A lysine near the target's C-terminus, at the end of a short helix and just ahead of a serine and a proline, is the most distinctive residue of this binding site. The target is a DprA winged helix domain-containing protein from Acidithiobacillus, possibly just one domain of it, and the binder is a nanobody.

Target sequence: MNKLAAQDRDRILQCLHTMPMTVAQISQQLHLSTARVSGIVQILKSEGLIHAPRCTTGPRGKPVNLWEIHPSLKSPE

Starting nanobody: QVQLVESGGGLVQPGGSLRLSCAASGSSFIIFLMGWYRQAPGEQRESVASMASNGKAYYADSVKGRFTISRDNAKNTVALQMNSLKPEDTAVYYCHARAFASYRVADYWGQGTQVTVSS

The lysine is K74, and the site runs from the target's tail across I69 and L49 to the helix carrying A6 through H17. Residues are numbered sequentially along each chain, not by an antibody scheme. All structures and changes in binding here are computer predictions, with nothing measured at the bench. Each trial modifies the best design so far, called the incumbent.

What does F32L/S53T do to the starting nanobody? Its F32, in CDR1, rests against target I69 and L73, while S53, in CDR2, only grazes H17 and K74. The result is a large predicted loss, with no reliable docking. Leucine may cover that hydrophobic patch less well than a flat ring, though the threonine could also contribute.

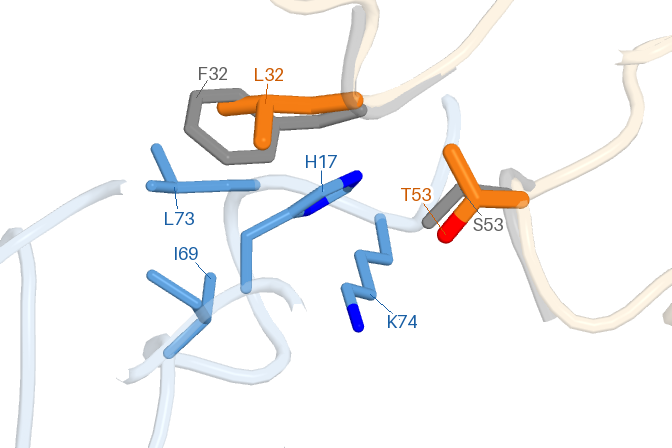
F32L/S53T overlaid on the incumbent's pose near target H17, I69, L73 and K74, with old side chains gray, new ones orange and target residues blue. Each close-up shows one of several predicted models, with close polar atoms joined by dashes; only those that persist from model to model count as bonds in the text.

How does S50D/F100I/Y103E fare? Binder S50, in CDR2, touches target P76. In CDR3, F100 lies on D10 and L13, and Y103 lies on A6 and D10 while its backbone hydrogen-bonds to R9. The modelled interaction gets much weaker, and no dependable pose emerges. Plausible costs include two lost rings and a new negative charge near the acidic D10.

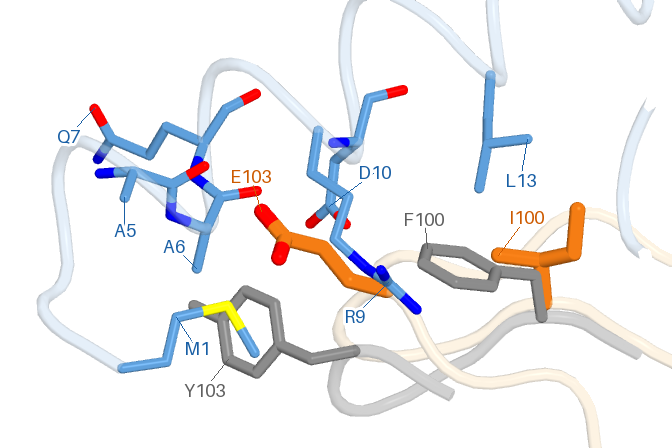
F100I/Y103E overlaid on the incumbent's pose beside target A6, R9, D10 and L13.

What follows from L33D/Y103H? The CDR1 leucine sits against target K74, S75 and P76, and the tyrosine covers A6 and D10. The calculation strongly disfavors the pair and cannot place the binder with confidence. Aspartate is costly to remove from water, so it probably suits the proline's nonpolar ring poorly.

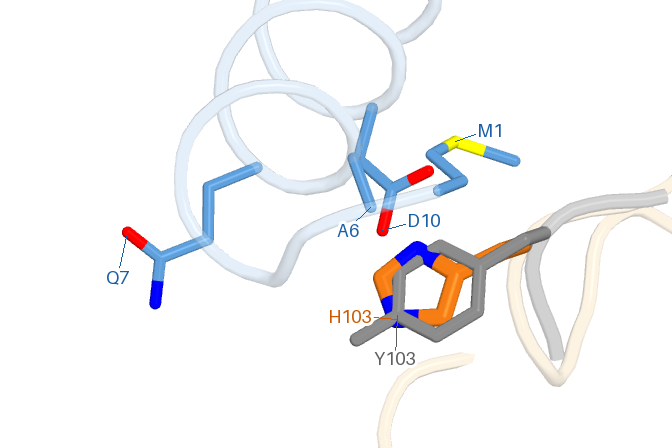
Y103H overlaid on the incumbent's pose near target M1, A6, Q7 and D10.

And S50D/R98Q/F100V? Besides the binder residues touching P76 and the D10–L13 patch, this alters CDR3's R98, which hydrogen-bonds to the backbone of target S72 and S75 and leans on L73. The predicted effect is sharply negative, leaving the pose uncertain. Glutamine lacks arginine's reach and charge, both useful for engaging carbonyls at a helix end, but it is only one of three suspects.

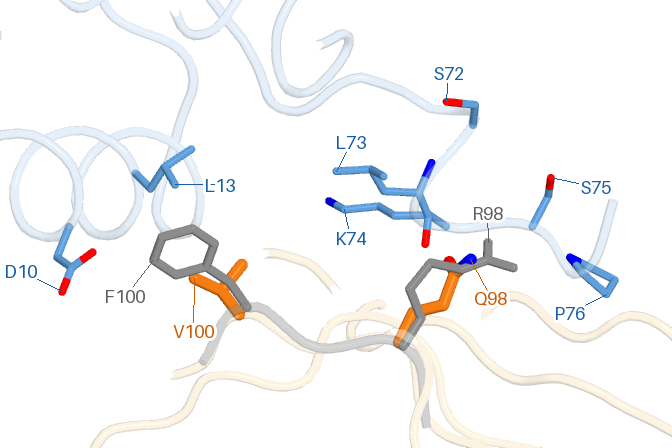
R98Q/F100V overlaid on the incumbent's pose with target D10, L13, S72, L73 and S75.

What comes of F32V/S53R? Binder F32 covers target I69 and L73, and S53 lies at the edge of H17 and K74. This variant underperforms badly in silico and finds no convincing placement. Valine may be too short for the patch, and arginine may be repelled by K74.

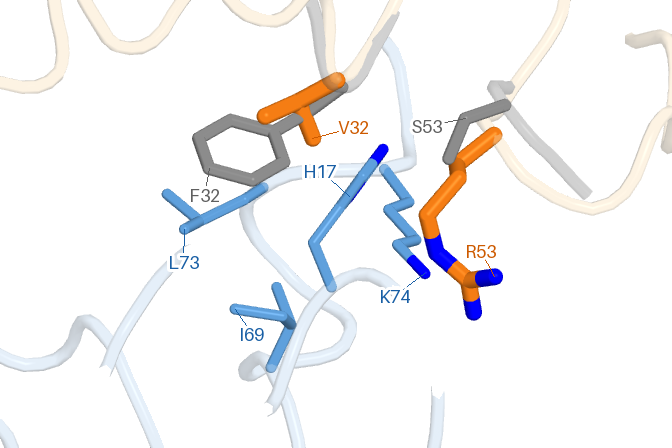
F32V/S53R overlaid on the incumbent's pose near target H17, I69, L73 and K74.

Where does I31N/Y103V lead? CDR1's I31 just brushes target H17, whereas Y103 has side-chain contacts with A6 and D10 and a backbone bond to R9. It leads to a large predicted loss without a settled pose. Valine, branched close to the backbone, might restrict the loop shape needed to reach R9, although the asparagine's share is unknown.

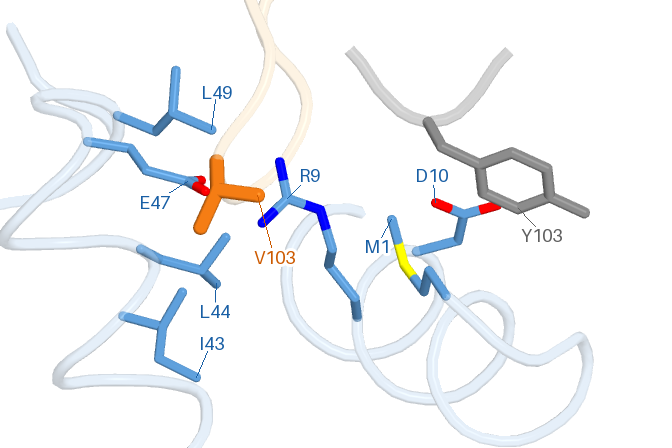
Y103V overlaid on the incumbent's pose near target M1, R9, D10 and L49.

What about I31S/Y58L/F100Y? Binder I31 is marginal to target H17, and F100 contacts D10 and L13. Y58, in CDR2, hydrogen-bonds to the K74 backbone and lies along S75 and P76. The modelled interaction weakens greatly, and the docking is unreliable. Leucine offers neither a hydroxyl for that bond nor a ring to lay against proline, which could explain part of the drop.

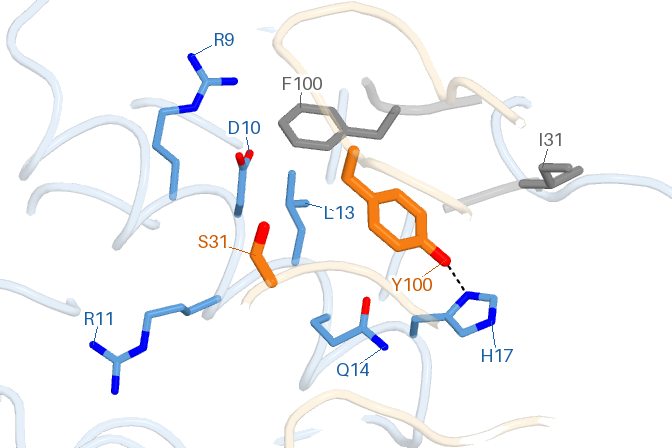
I31S/F100Y beside target D10, L13, Q14 and H17.

How does the calculation treat Y58N/R98H? Both original binder residues hydrogen-bond to the target's backbone, Y58 at K74 and R98 at S72 and S75. The pair is heavily disfavored, with no trustworthy pose. Both replacements can form hydrogen bonds, but they are shorter and may not reach the same partners.

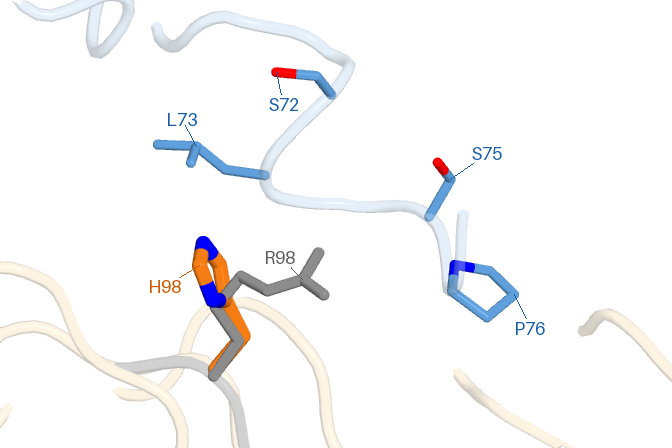
R98H overlaid on the incumbent's pose beside target S72, L73, S75 and P76.

What is the effect of L33Y/S50Y/Y103K? Binder L33 and S50 both meet target P76, while Y103 sits over A6 and D10. The predicted effect is strongly negative, and the binder's position is unresolved. Two tyrosines may crowd the proline, and any attraction between the lysine and D10 is apparently not enough to compensate.

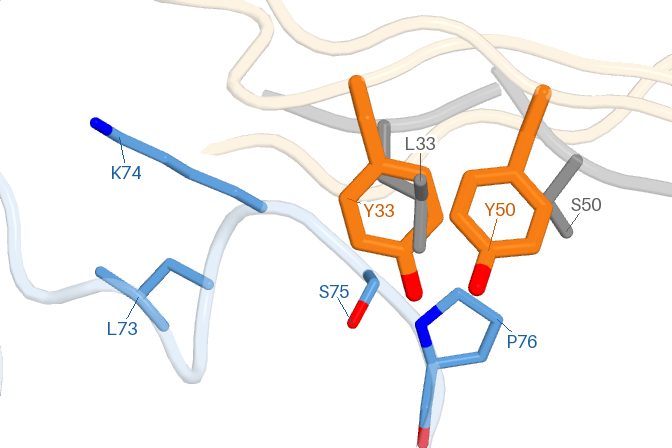
L33Y/S50Y near target L73, K74, S75 and P76.

What happens with A52N/Y103G? CDR2's A52 touches target K74, and Y103 contacts A6 and D10 while bonding to R9 through its backbone. This is a predicted gain, and the variant becomes the incumbent.

N52 keeps the contact with K74 and adds a hydrogen bond to its backbone, and binder S53 and N54 now bond to K74 too. G103 gives up the ring's contacts but keeps the bond to R9. Binder F100 gains contact with R9, while S50 loses P76. The richer network around the lysine may be responsible, or glycine may let CDR3 settle more easily; the trial cannot separate them.

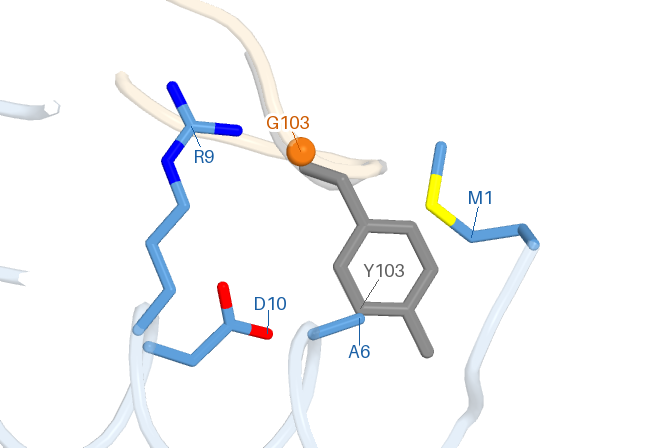
Y103G near target M1, A6, R9 and D10.

How does F32K/L33S/Y58H compare with this incumbent? Binder F32 now touches target I69, L73 and K74, L33 touches S75 and P76, and Y58 still bonds to the K74 backbone. The variant falls far behind in silico, with no credible docking. Much of the nonpolar surface facing the tail turns polar, and a positive charge arrives near K74, both likely liabilities.

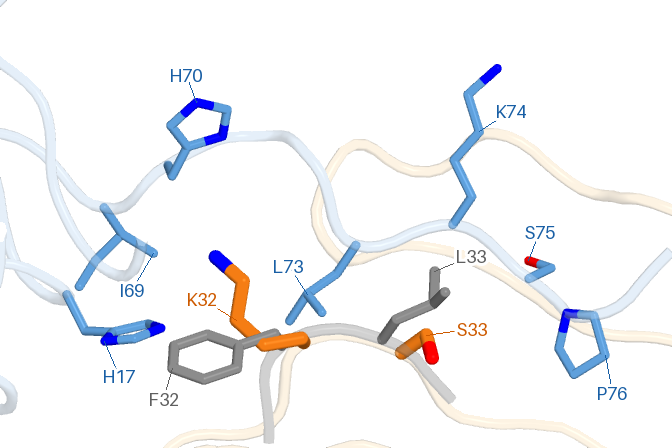
F32K/L33S beside target I69, L73, K74, S75 and P76.

What results from N54E/F100L/A106S? CDR2's N54 hydrogen-bonds to target K74, F100 spreads over R9, D10, L13 and L49, and CDR3's A106 has no consistent contact. The modelled interaction gets stronger, so all three substitutions join N52 and G103 in the incumbent.

E54 forms a salt bridge with K74, L100 contacts only D10 and L13, and S106 stays clear of the target. Binder F32 picks up H17 and the G103 backbone adds a bond to D10, while I30 loses a contact with L13 and S53 its bond to K74. Charge pairing is an appealing explanation, but the smaller leucine might also let the loop approach the helix.

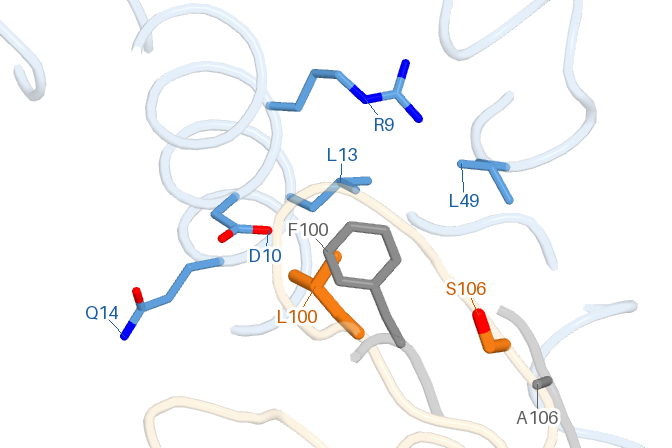
F100L/A106S near target R9, D10, L13, Q14 and L49.

What does L33Q/G103N bring? Binder L33 lies against target S75 and P76, and G103 bonds through its backbone to R9 and D10. It brings a large predicted loss and an uncertain pose. Glutamine puts a polar group by the proline, and a side chain at 103 may hinder the loop's close approach.

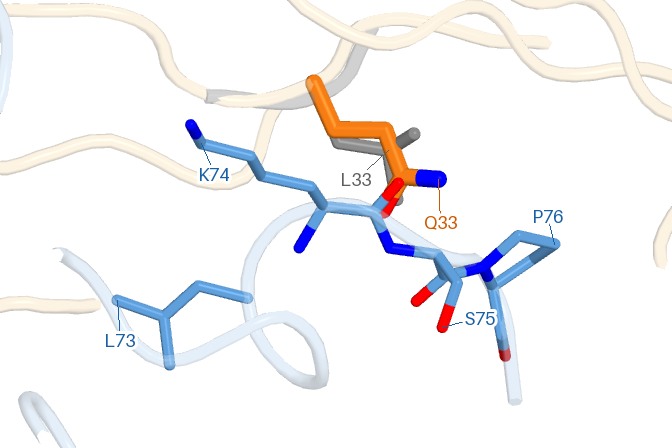
L33Q overlaid on the incumbent's pose beside target L73, K74, S75 and P76.

How does R98I/S102D turn out? Binder R98 bonds to the backbone of target S72 and S75, while CDR3's S102 skims M1, A6 and D10. The calculation disfavors it by a wide margin and yields no firm placement. Isoleucine's side chain cannot make those hydrogen bonds, and aspartate may repel D10.

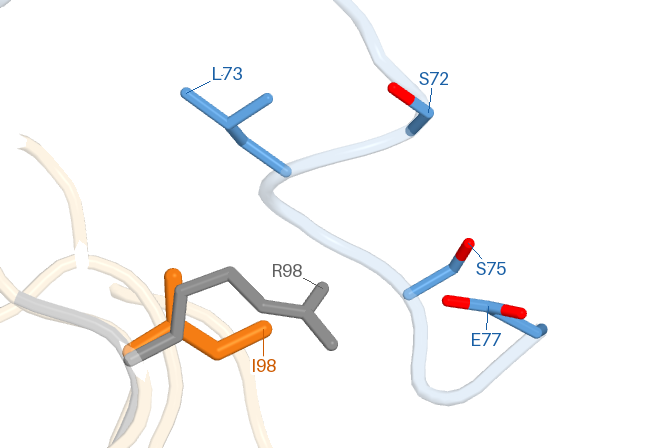
R98I overlaid on the incumbent's pose near target S72, L73, S75 and E77.

And S53V/R98G/L100H? Binder S53 is peripheral to target H17 and K74, R98 holds the S72 and S75 backbone, and L100 rests on D10 and L13. The predicted effect is very negative. The nanobody docks differently, with H100 against target P59 and with V53 and G98 only grazing Q28 and T34, respectively. Altering two CDR3 contacts together probably leaves too little to hold the original site.

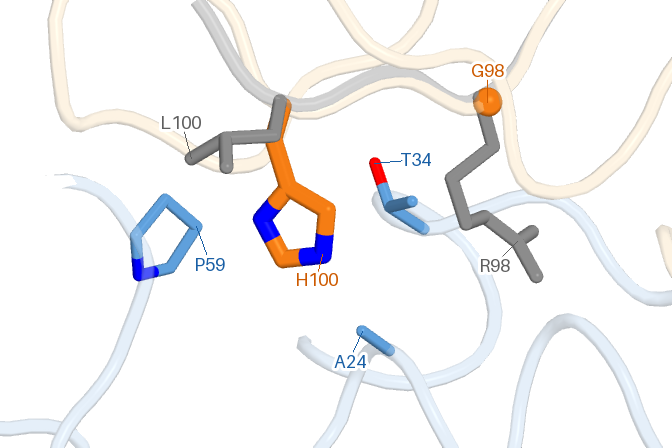
R98G/L100H near target A24, T34 and P59, with the incumbent overlaid on the variant's pose.

What does F32L/S50W/Y58L change? In the incumbent, F32 covers target H17, I69 and L73, S50 is back in contact with P76, and Y58 bonds to K74 while lying along S75 and P76. The modelled interaction becomes far weaker. L32 merely brushes H17 and L73, and L58 has no lasting contact. W50 meets S75 and P76, while binder L33 trades P76 for K74. The tryptophan seems unable to replace the two lost rings and may displace its neighbor.

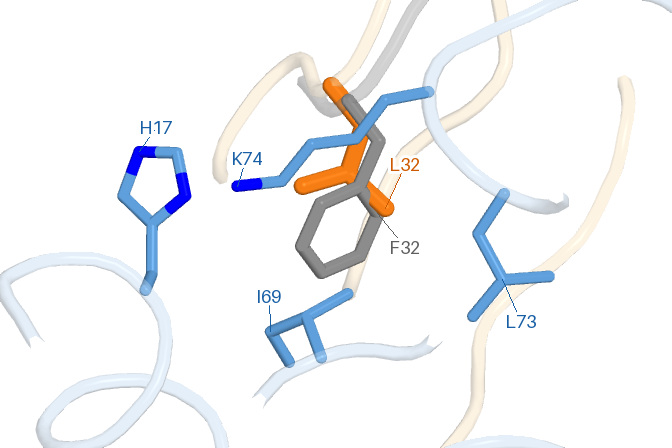
F32L beside target H17, I69, L73 and K74.

What would L33S/S50Y do? Both binder positions touch target P76, and L33 also meets S75. The variant underperforms severely in silico, without a dependable pose. Moving the bulk from 33 to 50 apparently fails to rebuild the surface that receives the proline.

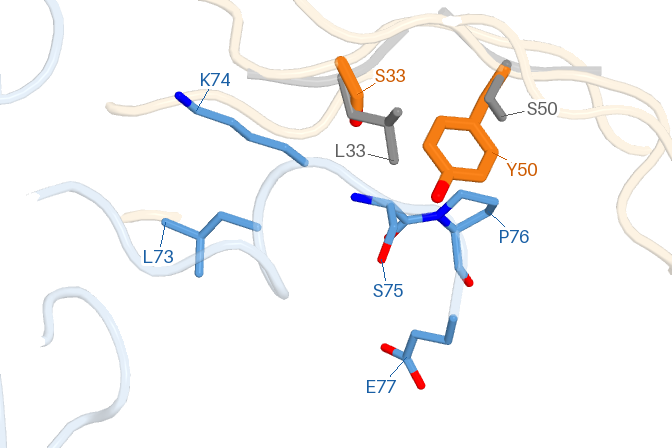
L33S/S50Y overlaid on the incumbent's pose near target K74, S75, P76 and E77.

How does S50N/L100I perform? Binder S50 touches target P76, and L100 touches D10 and L13. The outcome is a large predicted loss. N50 still meets P76, I100 keeps L13 but loses D10, and the binder's S102 gains a backbone bond to D10. Branching or crowding may matter, but such modest contact changes do not explain the size of the drop.

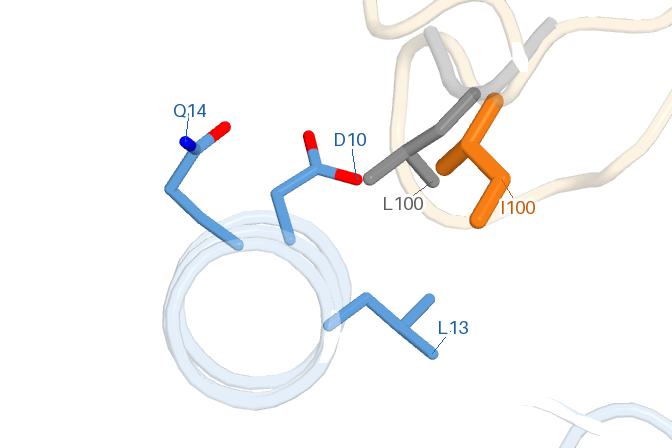
L100I beside target D10, L13 and Q14.

The best design overall carries A52N/N54E/F100L/Y103G/A106S. It far outperforms the start in silico, although its predicted interface is only moderately confident.

Final nanobody: QVQLVESGGGLVQPGGSLRLSCAASGSSFIIFLMGWYRQAPGEQRESVASMNSEGKAYYADSVKGRFTISRDNAKNTVALQMNSLKPEDTAVYYCHARALASGRVSDYWGQGTQVTVSS

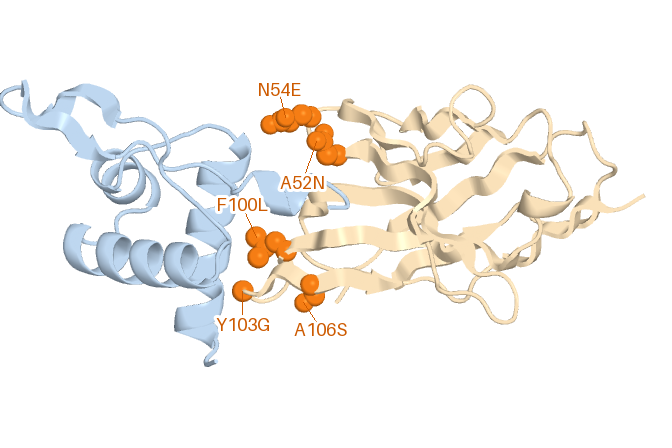
The final complex, with the target pale blue, the binder pale orange and side chains that differ from the start as orange spheres.

The predictions favor a binder that surrounds target K74 with polar partners: N52 and Y58 for its backbone, and an acidic E54 for its charge. They favor a long hydrogen-bond donor, R98, for the backbone of S72 and S75, an aromatic F32 over H17, I69 and L73, and a nonpolar L33 with a small S50 at P76. Along the target's first helix, the favored design has L100 on D10 and L13, and G103 presenting its backbone to R9 and D10. Binder I30, on Q14 and H17, and V105, on L49 and L73, complete the interface but were never varied.

The calculation disfavors variants that shorten 98, replace the aromatic residues at 32 or 58, make 33 polar, enlarge 50, or put isoleucine or valine at 100. Every substitution was tested alongside others, so these are predicted preferences for combinations, and no single position's contribution is established.